User: The target is a bacterial PIN domain-containing protein.

Target sequence: MHVLIDTNVVLDVLLNRYPFAHDAITIFKLPESVAYKYISASAVTDIYYIAYRELRDKQKVKDIIIRLLSIIHIADISEEDILFALNSDWNDFEDSVQNAVAESHNFDAIITRNSADFKKSNVNILSPKDFLQFISKN

Starting nanobody sequence: EVQLLESGGGEVQPGGSLRLSCAASGFTFSEAPLHWYRQAPGKQREWVSLIYSNGKAMYAESVKGRFTISRDNAKNTLYLQMSSLRAEDTAVYYCARDSSEELLQLVWGQGTLVTVKP

Predicted starting complex, target first:
Amino acid sequence: MHVLIDTNVVLDVLLNRYPFAHDAITIFKLPESVAYKYISASAVTDIYYIAYRELRDKQKVKDIIIRLLSIIHIADISEEDILFALNSDWNDFEDSVQNAVAESHNFDAIITRNSADFKKSNVNILSPKDFLQFISKN
Amino acid sequence: EVQLLESGGGEVQPGGSLRLSCAASGFTFSEAPLHWYRQAPGKQREWVSLIYSNGKAMYAESVKGRFTISRDNAKNTLYLQMSSLRAEDTAVYYCARDSSEELLQLVWGQGTLVTVKP
Repeated sequence: MHVLIDTNVVLDVLLNRYPFAHDAITIFKLPESVAYKYISASAVTDIYYIAYRELRDKQKVKDIIIRLLSIIHIADISEEDILFALNSDWNDFEDSVQNAVAESHNFDAIITRNSADFKKSNVNILSPKDFLQFISKN
Repeated sequence: EVQLLESGGGEVQPGGSLRLSCAASGFTFSEAPLHWYRQAPGKQREWVSLIYSNGKAMYAESVKGRFTISRDNAKNTLYLQMSSLRAEDTAVYYCARDSSEELLQLVWGQGTLVTVKP
């Protein structure tokens, strides 16, 4: 399966946000034979900003992101994705961009703990827990 | 018992080439993304390259076009082909993978020294 990980799920791991981090860590440890995990390119900049605010050390933040990229992939954002997001009626623009990226890449799901934020999506929306349950059945 | 053992380092002239190897054991090699890092004398360890299980590769800008990362899943071996070597490439080179116990922590090899002599 190819899945887009919502920025907040990544942050649950990086910032040790328990209890949410339990399922997120389990997802990130899945082998690629089970799940190809992606973040949008815009998520990388958000992660950098939030991690820098906590750590105040550029080299540490860059190293953390490089290590993160060894277990997830970046999904690029095209001009078409941005235009699609701008023409959509979403409350949160960042969420609409993530949705546009997932649609243009034909990802199987978006993994987010806030499914209400993605209810306008045409992509399958799964919580981290529901995704793990789905994987265990297949 | 993840084990990573680098080899192939040595002394080379500027513009020369070397191929580094990393023999790996204690994990499912074919499913693991792998890194090369390096540490120049008196400097912090810096990232060089990453290869995913599917063969997709990423490079630090300083080595792009000169270094090629590759993997041989049948031999459980990671490679770094270095060409057009420069004095600033002098460093101890390490292969690394993510720790199975602590997410985003790395397990390191012992390193192999590359010296580019002027």

Model: Every structure and binding outcome here is predicted rather than measured.

User: Numbering each chain sequentially, what does Gln105Glu + Leu106Pro do in the binder's CDR3?

Model: This variant is predicted to impair binding, so the starting design remains the current lead. Leu106 rests against target Arg67, which Gln105 only grazes. Proline may distort the loop, but the variant cannot be placed reliably, so its contacts are unknown.

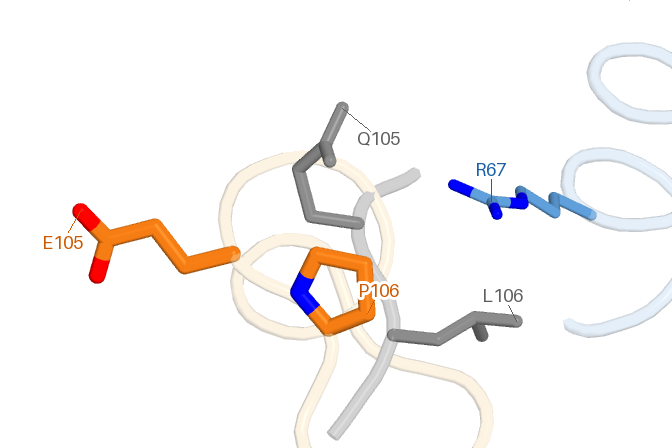
Gln105Glu + Leu106Pro is overlaid on the earlier pose near target Arg67, with old side chains gray, new ones orange and target residues blue. Here and below, any dashes link polar atoms that lie close in one sampled model; some don't hold up in repeat predictions, and the text doesn't count them.

User: What about Tyr52Arg + Asn54Asp in CDR2?

Model: The pair is expected to enhance affinity and becomes the current lead. Arg52 keeps tyrosine's hydrogen bonds to the backbone of target Leu69 and Ile72 and adds one to His73. Binder Tyr37 also gains a bond to target Arg67. These gains may outweigh placing Asp54 near the similarly charged target Glu32.

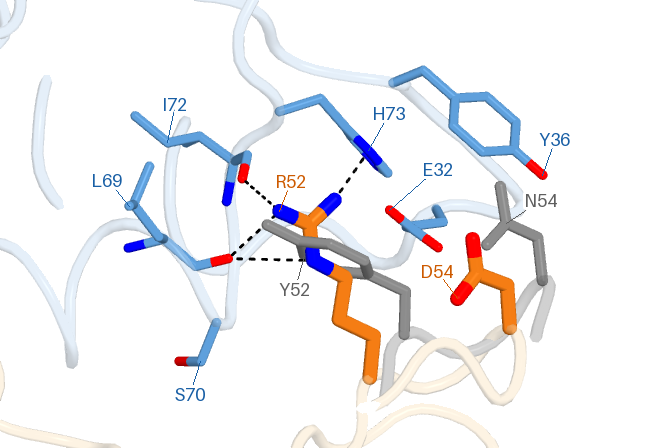
Tyr52Arg + Asn54Asp appears with target Glu32, Leu69, Ile72 and His73.

User: And Asp98Ser in CDR3?

Model: It is predicted to improve binding and is carried forward. In the preceding lead, Asp98 only brushes target Arg67 and Ser70, and Ser98 has no lasting contact. Removing a poorly paired charge may lower the cost of shedding water at the interface.

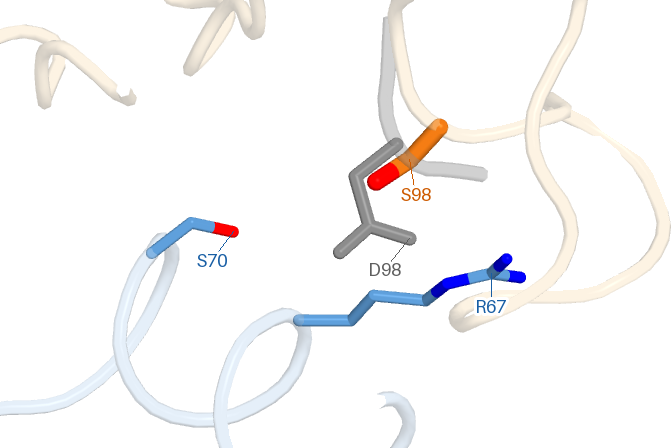
Asp98Ser is shown beside target Arg67 and Ser70.

User: How does Asp54Asn + Leu104Val + Leu106Glu fare?

Model: It is expected to reduce affinity sharply. Asn54 loses contact with target Glu32. In CDR3, Val104 still touches target Leu14 but gives up leucine's packing and backbone hydrogen bond with Arg67. Glu106 stays against Arg67 but approaches target Asp63, where repulsion may add to the damage.

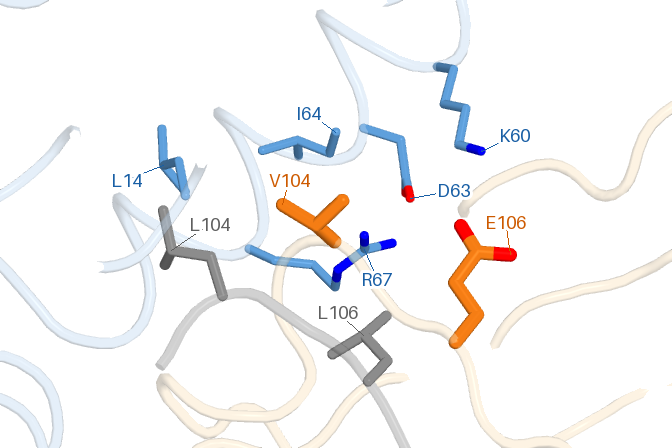
Leu104Val + Leu106Glu is shown near target Leu14, Asp63 and Arg67, with the old binder overlaid on the new pose.

User: What does Glu102Asn do?

Model: Predicted binding is essentially unchanged, and the current lead stands. This CDR3 position goes from having no stable partner to skimming target Asn16, so it appears to contribute little.

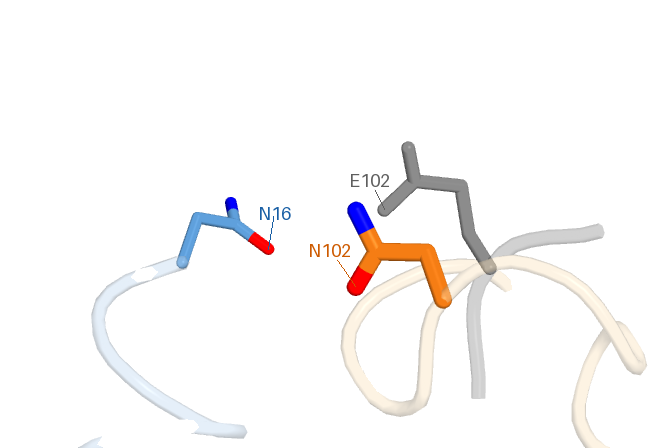
Glu102Asn appears beside target Asn16.

User: And Ser98Asn + Ser100Asp + Leu103Phe?

Model: These CDR3 swaps are predicted to improve binding, and all three join the current lead. Asn98 gains a hydrogen bond to target Ser70, while Asp100 retains a backbone bond to target Lys29. Leu103 reached target Phe28 and Ile71, and Phe103 also reaches Val13 and Ile25. The ring plausibly fills this hydrophobic patch better, though the credit belongs to the set.

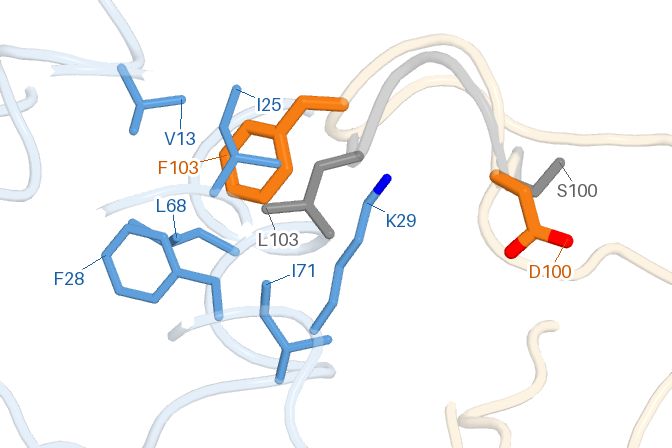
Ser100Asp + Leu103Phe is shown with target Val13, Ile25, Phe28, Lys29 and Ile71.

User: What happens with Leu50Gly + Met58Leu + Leu104Ile?

Model: This is predicted to impair binding severely. In CDR2, glycine removes Leu50's packing against target Ile66 and Ser70, probably leaving a gap, while Leu58 preserves contact with target Leu69. Ile104 keeps the backbone bond to target Arg67, but its side chain moves from Arg67 and Leu68 to Ile64. Either packing change could contribute.

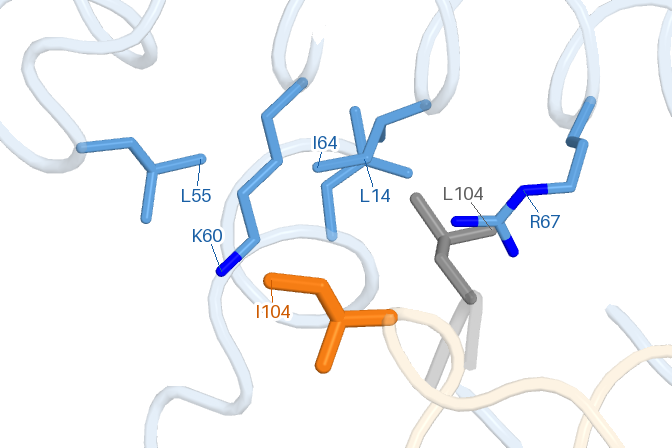
Leu104Ile is shown near target Ile64 and Arg67, with the old binder overlaid on the new pose.

User: What about Arg52Lys alone?

Model: Expected affinity stays about level, so Arg52 remains. Lysine makes the same hydrogen bonds to target His73 and the backbone of Leu69 and Ile72, suggesting that either long, positive donor suits this site.

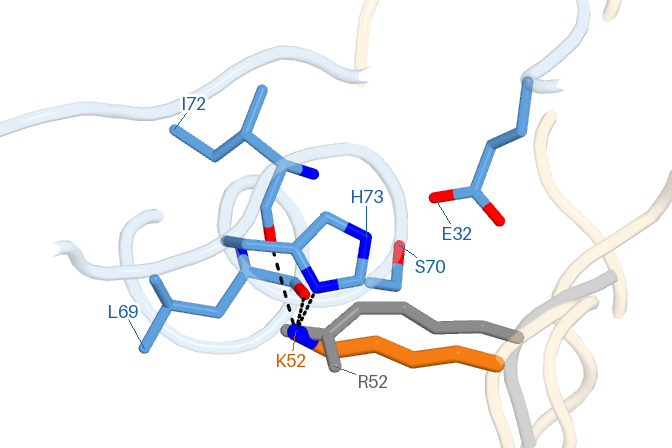
Arg52Lys appears with target Leu69, Ser70, Ile72 and His73.

User: And Leu50Lys + Phe103Trp?

Model: Together they are expected to reduce affinity greatly. Lys50 trades leucine's packing for hydrogen bonds to target His73 and the backbone of Leu69 and Ile72, which are binder Arg52's partners in the current lead. Trp103 keeps the hydrophobic patch and adds target Lys29. However, the pose shifts and binder Tyr37 loses target Asp63, so the new contacts seem to cost the overall fit.

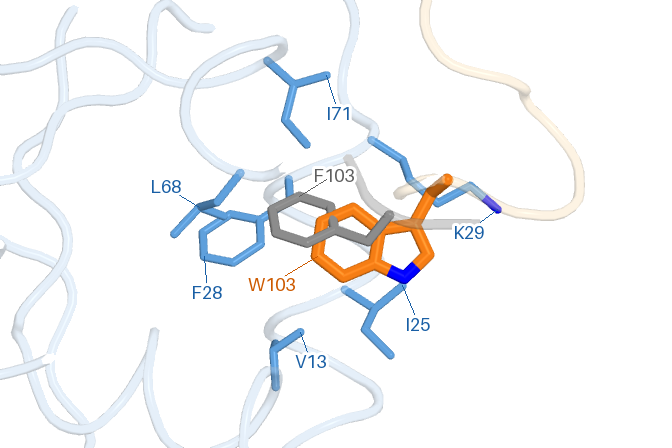
Phe103Trp is shown near target Ile25, Phe28, Lys29 and Ile71, with the old binder overlaid on the new pose.

User: How about Glu31Ser + Asn98Lys + Leu106Glu?

Model: The combination is predicted to impair binding badly. In the current lead, these positions meet target Pro31, Ser70 and Arg67, respectively. No dependable pose emerges for the variant, so contacts cannot show which swap is responsible.

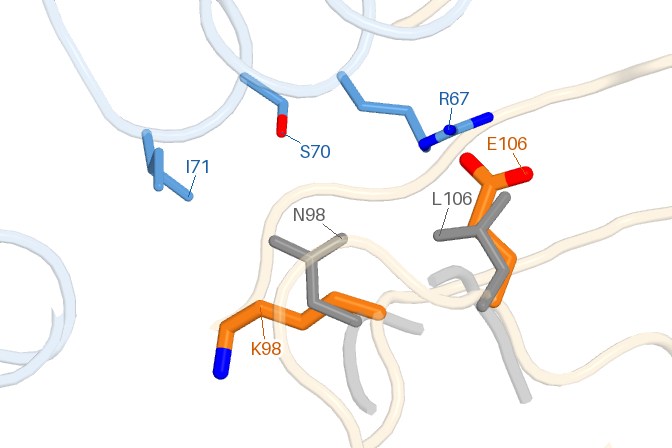
Asn98Lys + Leu106Glu appears with target Arg67, Ser70 and Ile71.

User: What comes of Pro33Tyr + Lys56Arg + Phe103Leu?

Model: It is expected to reduce affinity substantially. Tyr33 in CDR1 adds target Ile71 to proline's Ser70 contact, and previously unengaged position 56 in CDR2 bonds to target His73. Leu103 exchanges target Val13 for Lys29. Binder Leu50 and Arg52 lose packing against target Ile66 and Ser70, respectively, hinting that bulky tyrosine unsettles its neighbours, though the contacts hardly explain so large a drop.

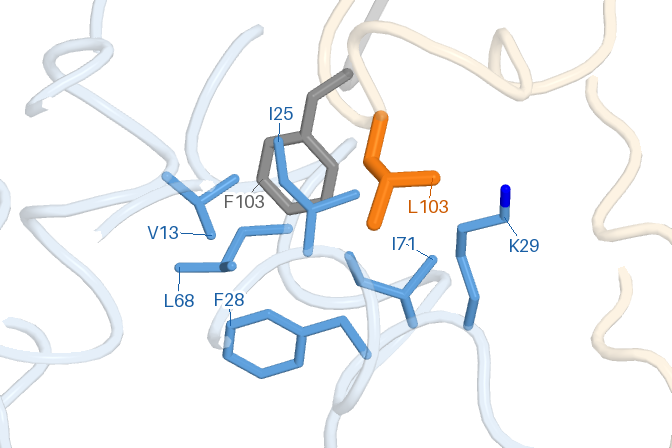
Phe103Leu is shown among target Val13, Ile25, Phe28, Lys29 and Ile71.

User: And His35Tyr + Arg52Lys + Leu104Val?

Model: This set is predicted to impair binding. Tyr35 in CDR1 bonds to target Ser70, which histidine scarcely reached, and leans on Arg67. But Lys52 here loses the bonds to target Ile72 and His73, and Val104 packs against target Ile64 instead of Arg67 and Leu68. Since Arg52Lys alone is neutral, the other swaps or their combination are likelier causes.

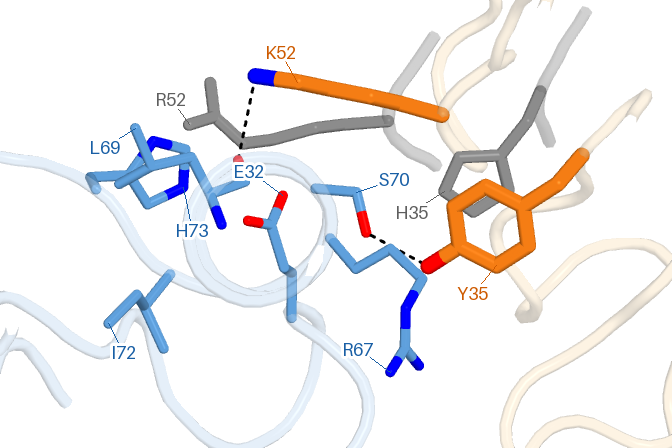
His35Tyr + Arg52Lys appears with target Arg67, Ser70, Ile72 and His73.

User: What does Leu50Thr + Phe103Leu + Gln105Asp do?

Model: Little change in binding is predicted, so the current lead holds. Thr50 keeps target Ser70 but loses Ile66, Leu103 covers most of phenylalanine's patch, and position 105 still just grazes target Arg67. Binder Asn98 loses its bond to Ser70, while Leu104 gains target Leu14, perhaps compensating.

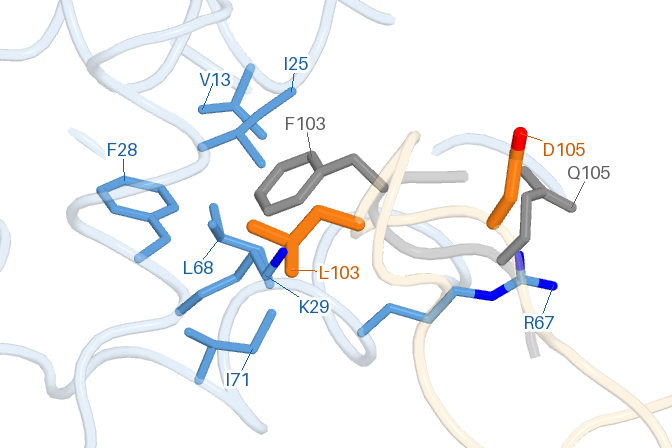
Phe103Leu + Gln105Asp is shown with target Ile25, Phe28, Arg67 and Ile71.

User: And Arg52Lys + Ser53Pro + Phe103Leu?

Model: Affinity is expected to stay similar, and the swaps are not kept. Lys52 preserves arginine's bonds, Pro53 replaces serine's hydrogen bond to target Glu32 with packing, and Leu103 again trades target Val13 for Lys29. Neither that bond nor the aromatic ring appears essential here.

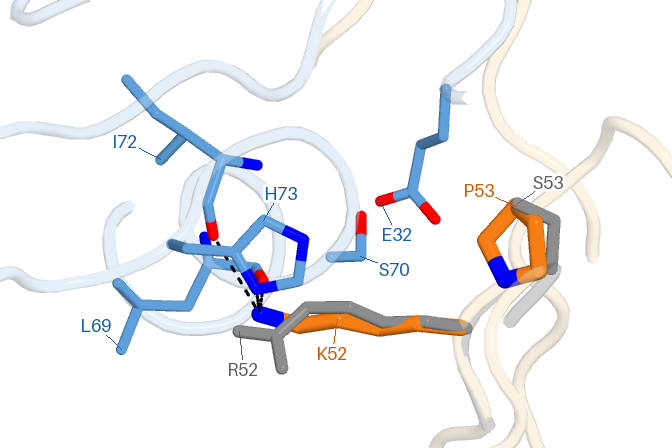
Arg52Lys + Ser53Pro appears with target Glu32, Leu69, Ile72 and His73.

User: What about Leu106Asp alone?

Model: This single swap is predicted to impair binding severely. Leucine lies against target Arg67, whereas the variant yields no trustworthy pose. Although aspartate might seem a natural partner for arginine, the site probably needs nonpolar contact with its long side chain, and nearby target Asp63 may repel an acid.

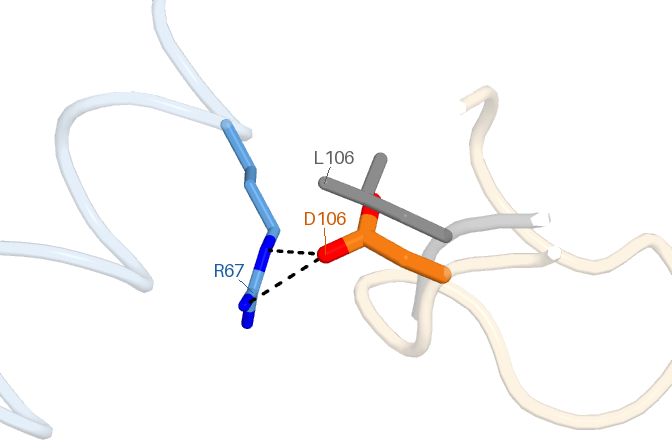
Leu106Asp is shown beside target Arg67.

User: How does Asn98Met + Leu106Tyr fare?

Model: The pair is expected to reduce affinity. Met98 exchanges the hydrogen bond to target Ser70 for packing against Ile71, while Tyr106 stays on target Arg67. Binder Tyr37 loses its bond to Arg67, and Leu50 and Met58 lose target Ile66 and Leu69, respectively. The larger side chains may disturb the fit along this helix.

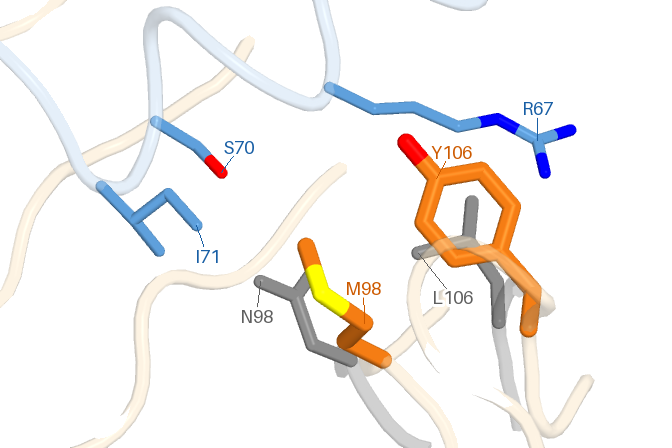
Asn98Met + Leu106Tyr appears with target Arg67, Ser70 and Ile71.

User: Which design is best overall, and what does this target want from a binder?

Model: The current lead carries Tyr52Arg + Asn54Asp + Asp98Asn + Ser100Asp + Leu103Phe. Together these are predicted to improve binding greatly over the start, with moderate confidence in the modelled interface.

Its sequence: EVQLLESGGGEVQPGGSLRLSCAASGFTFSEAPLHWYRQAPGKQREWVSLIRSDGKAMYAESVKGRFTISRDNAKNTLYLQMSSLRAEDTAVYYCARNSDEEFLQLVWGQGTLVTVKP

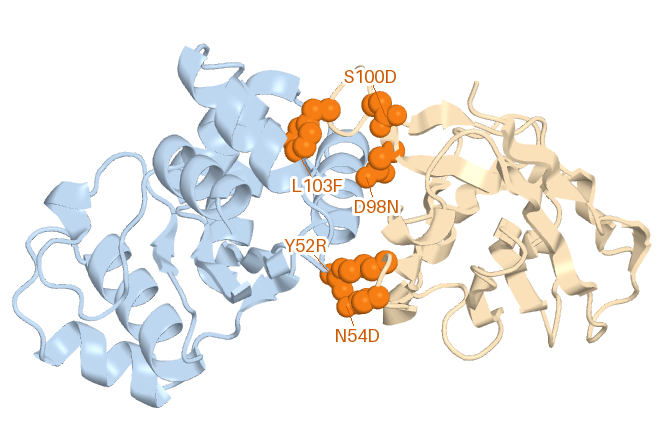
The whole complex shows the target in pale blue and the binder in pale orange, with side chains that differ from the start as orange spheres.

The predictions favor a close fit along the target helix from Asp63 to Ile71. Binder Trp47, Leu50, Met58, Leu104 and Leu106 supply nonpolar packing, while Tyr37, Asn98 and the Leu104 backbone supply hydrogen bonds. Binder position 52 suits arginine or lysine, reaching target His73 and the nearby backbone. Position 103 suits phenylalanine, or in some combinations leucine, against the hydrophobic patch around target Phe28.

The clearest thing to avoid is an acid at binder position 106. The predictions also disfavor glycine or lysine at 50, valine or isoleucine at 104, and tyrosine at 33 or 35, although that evidence comes only from combined swaps.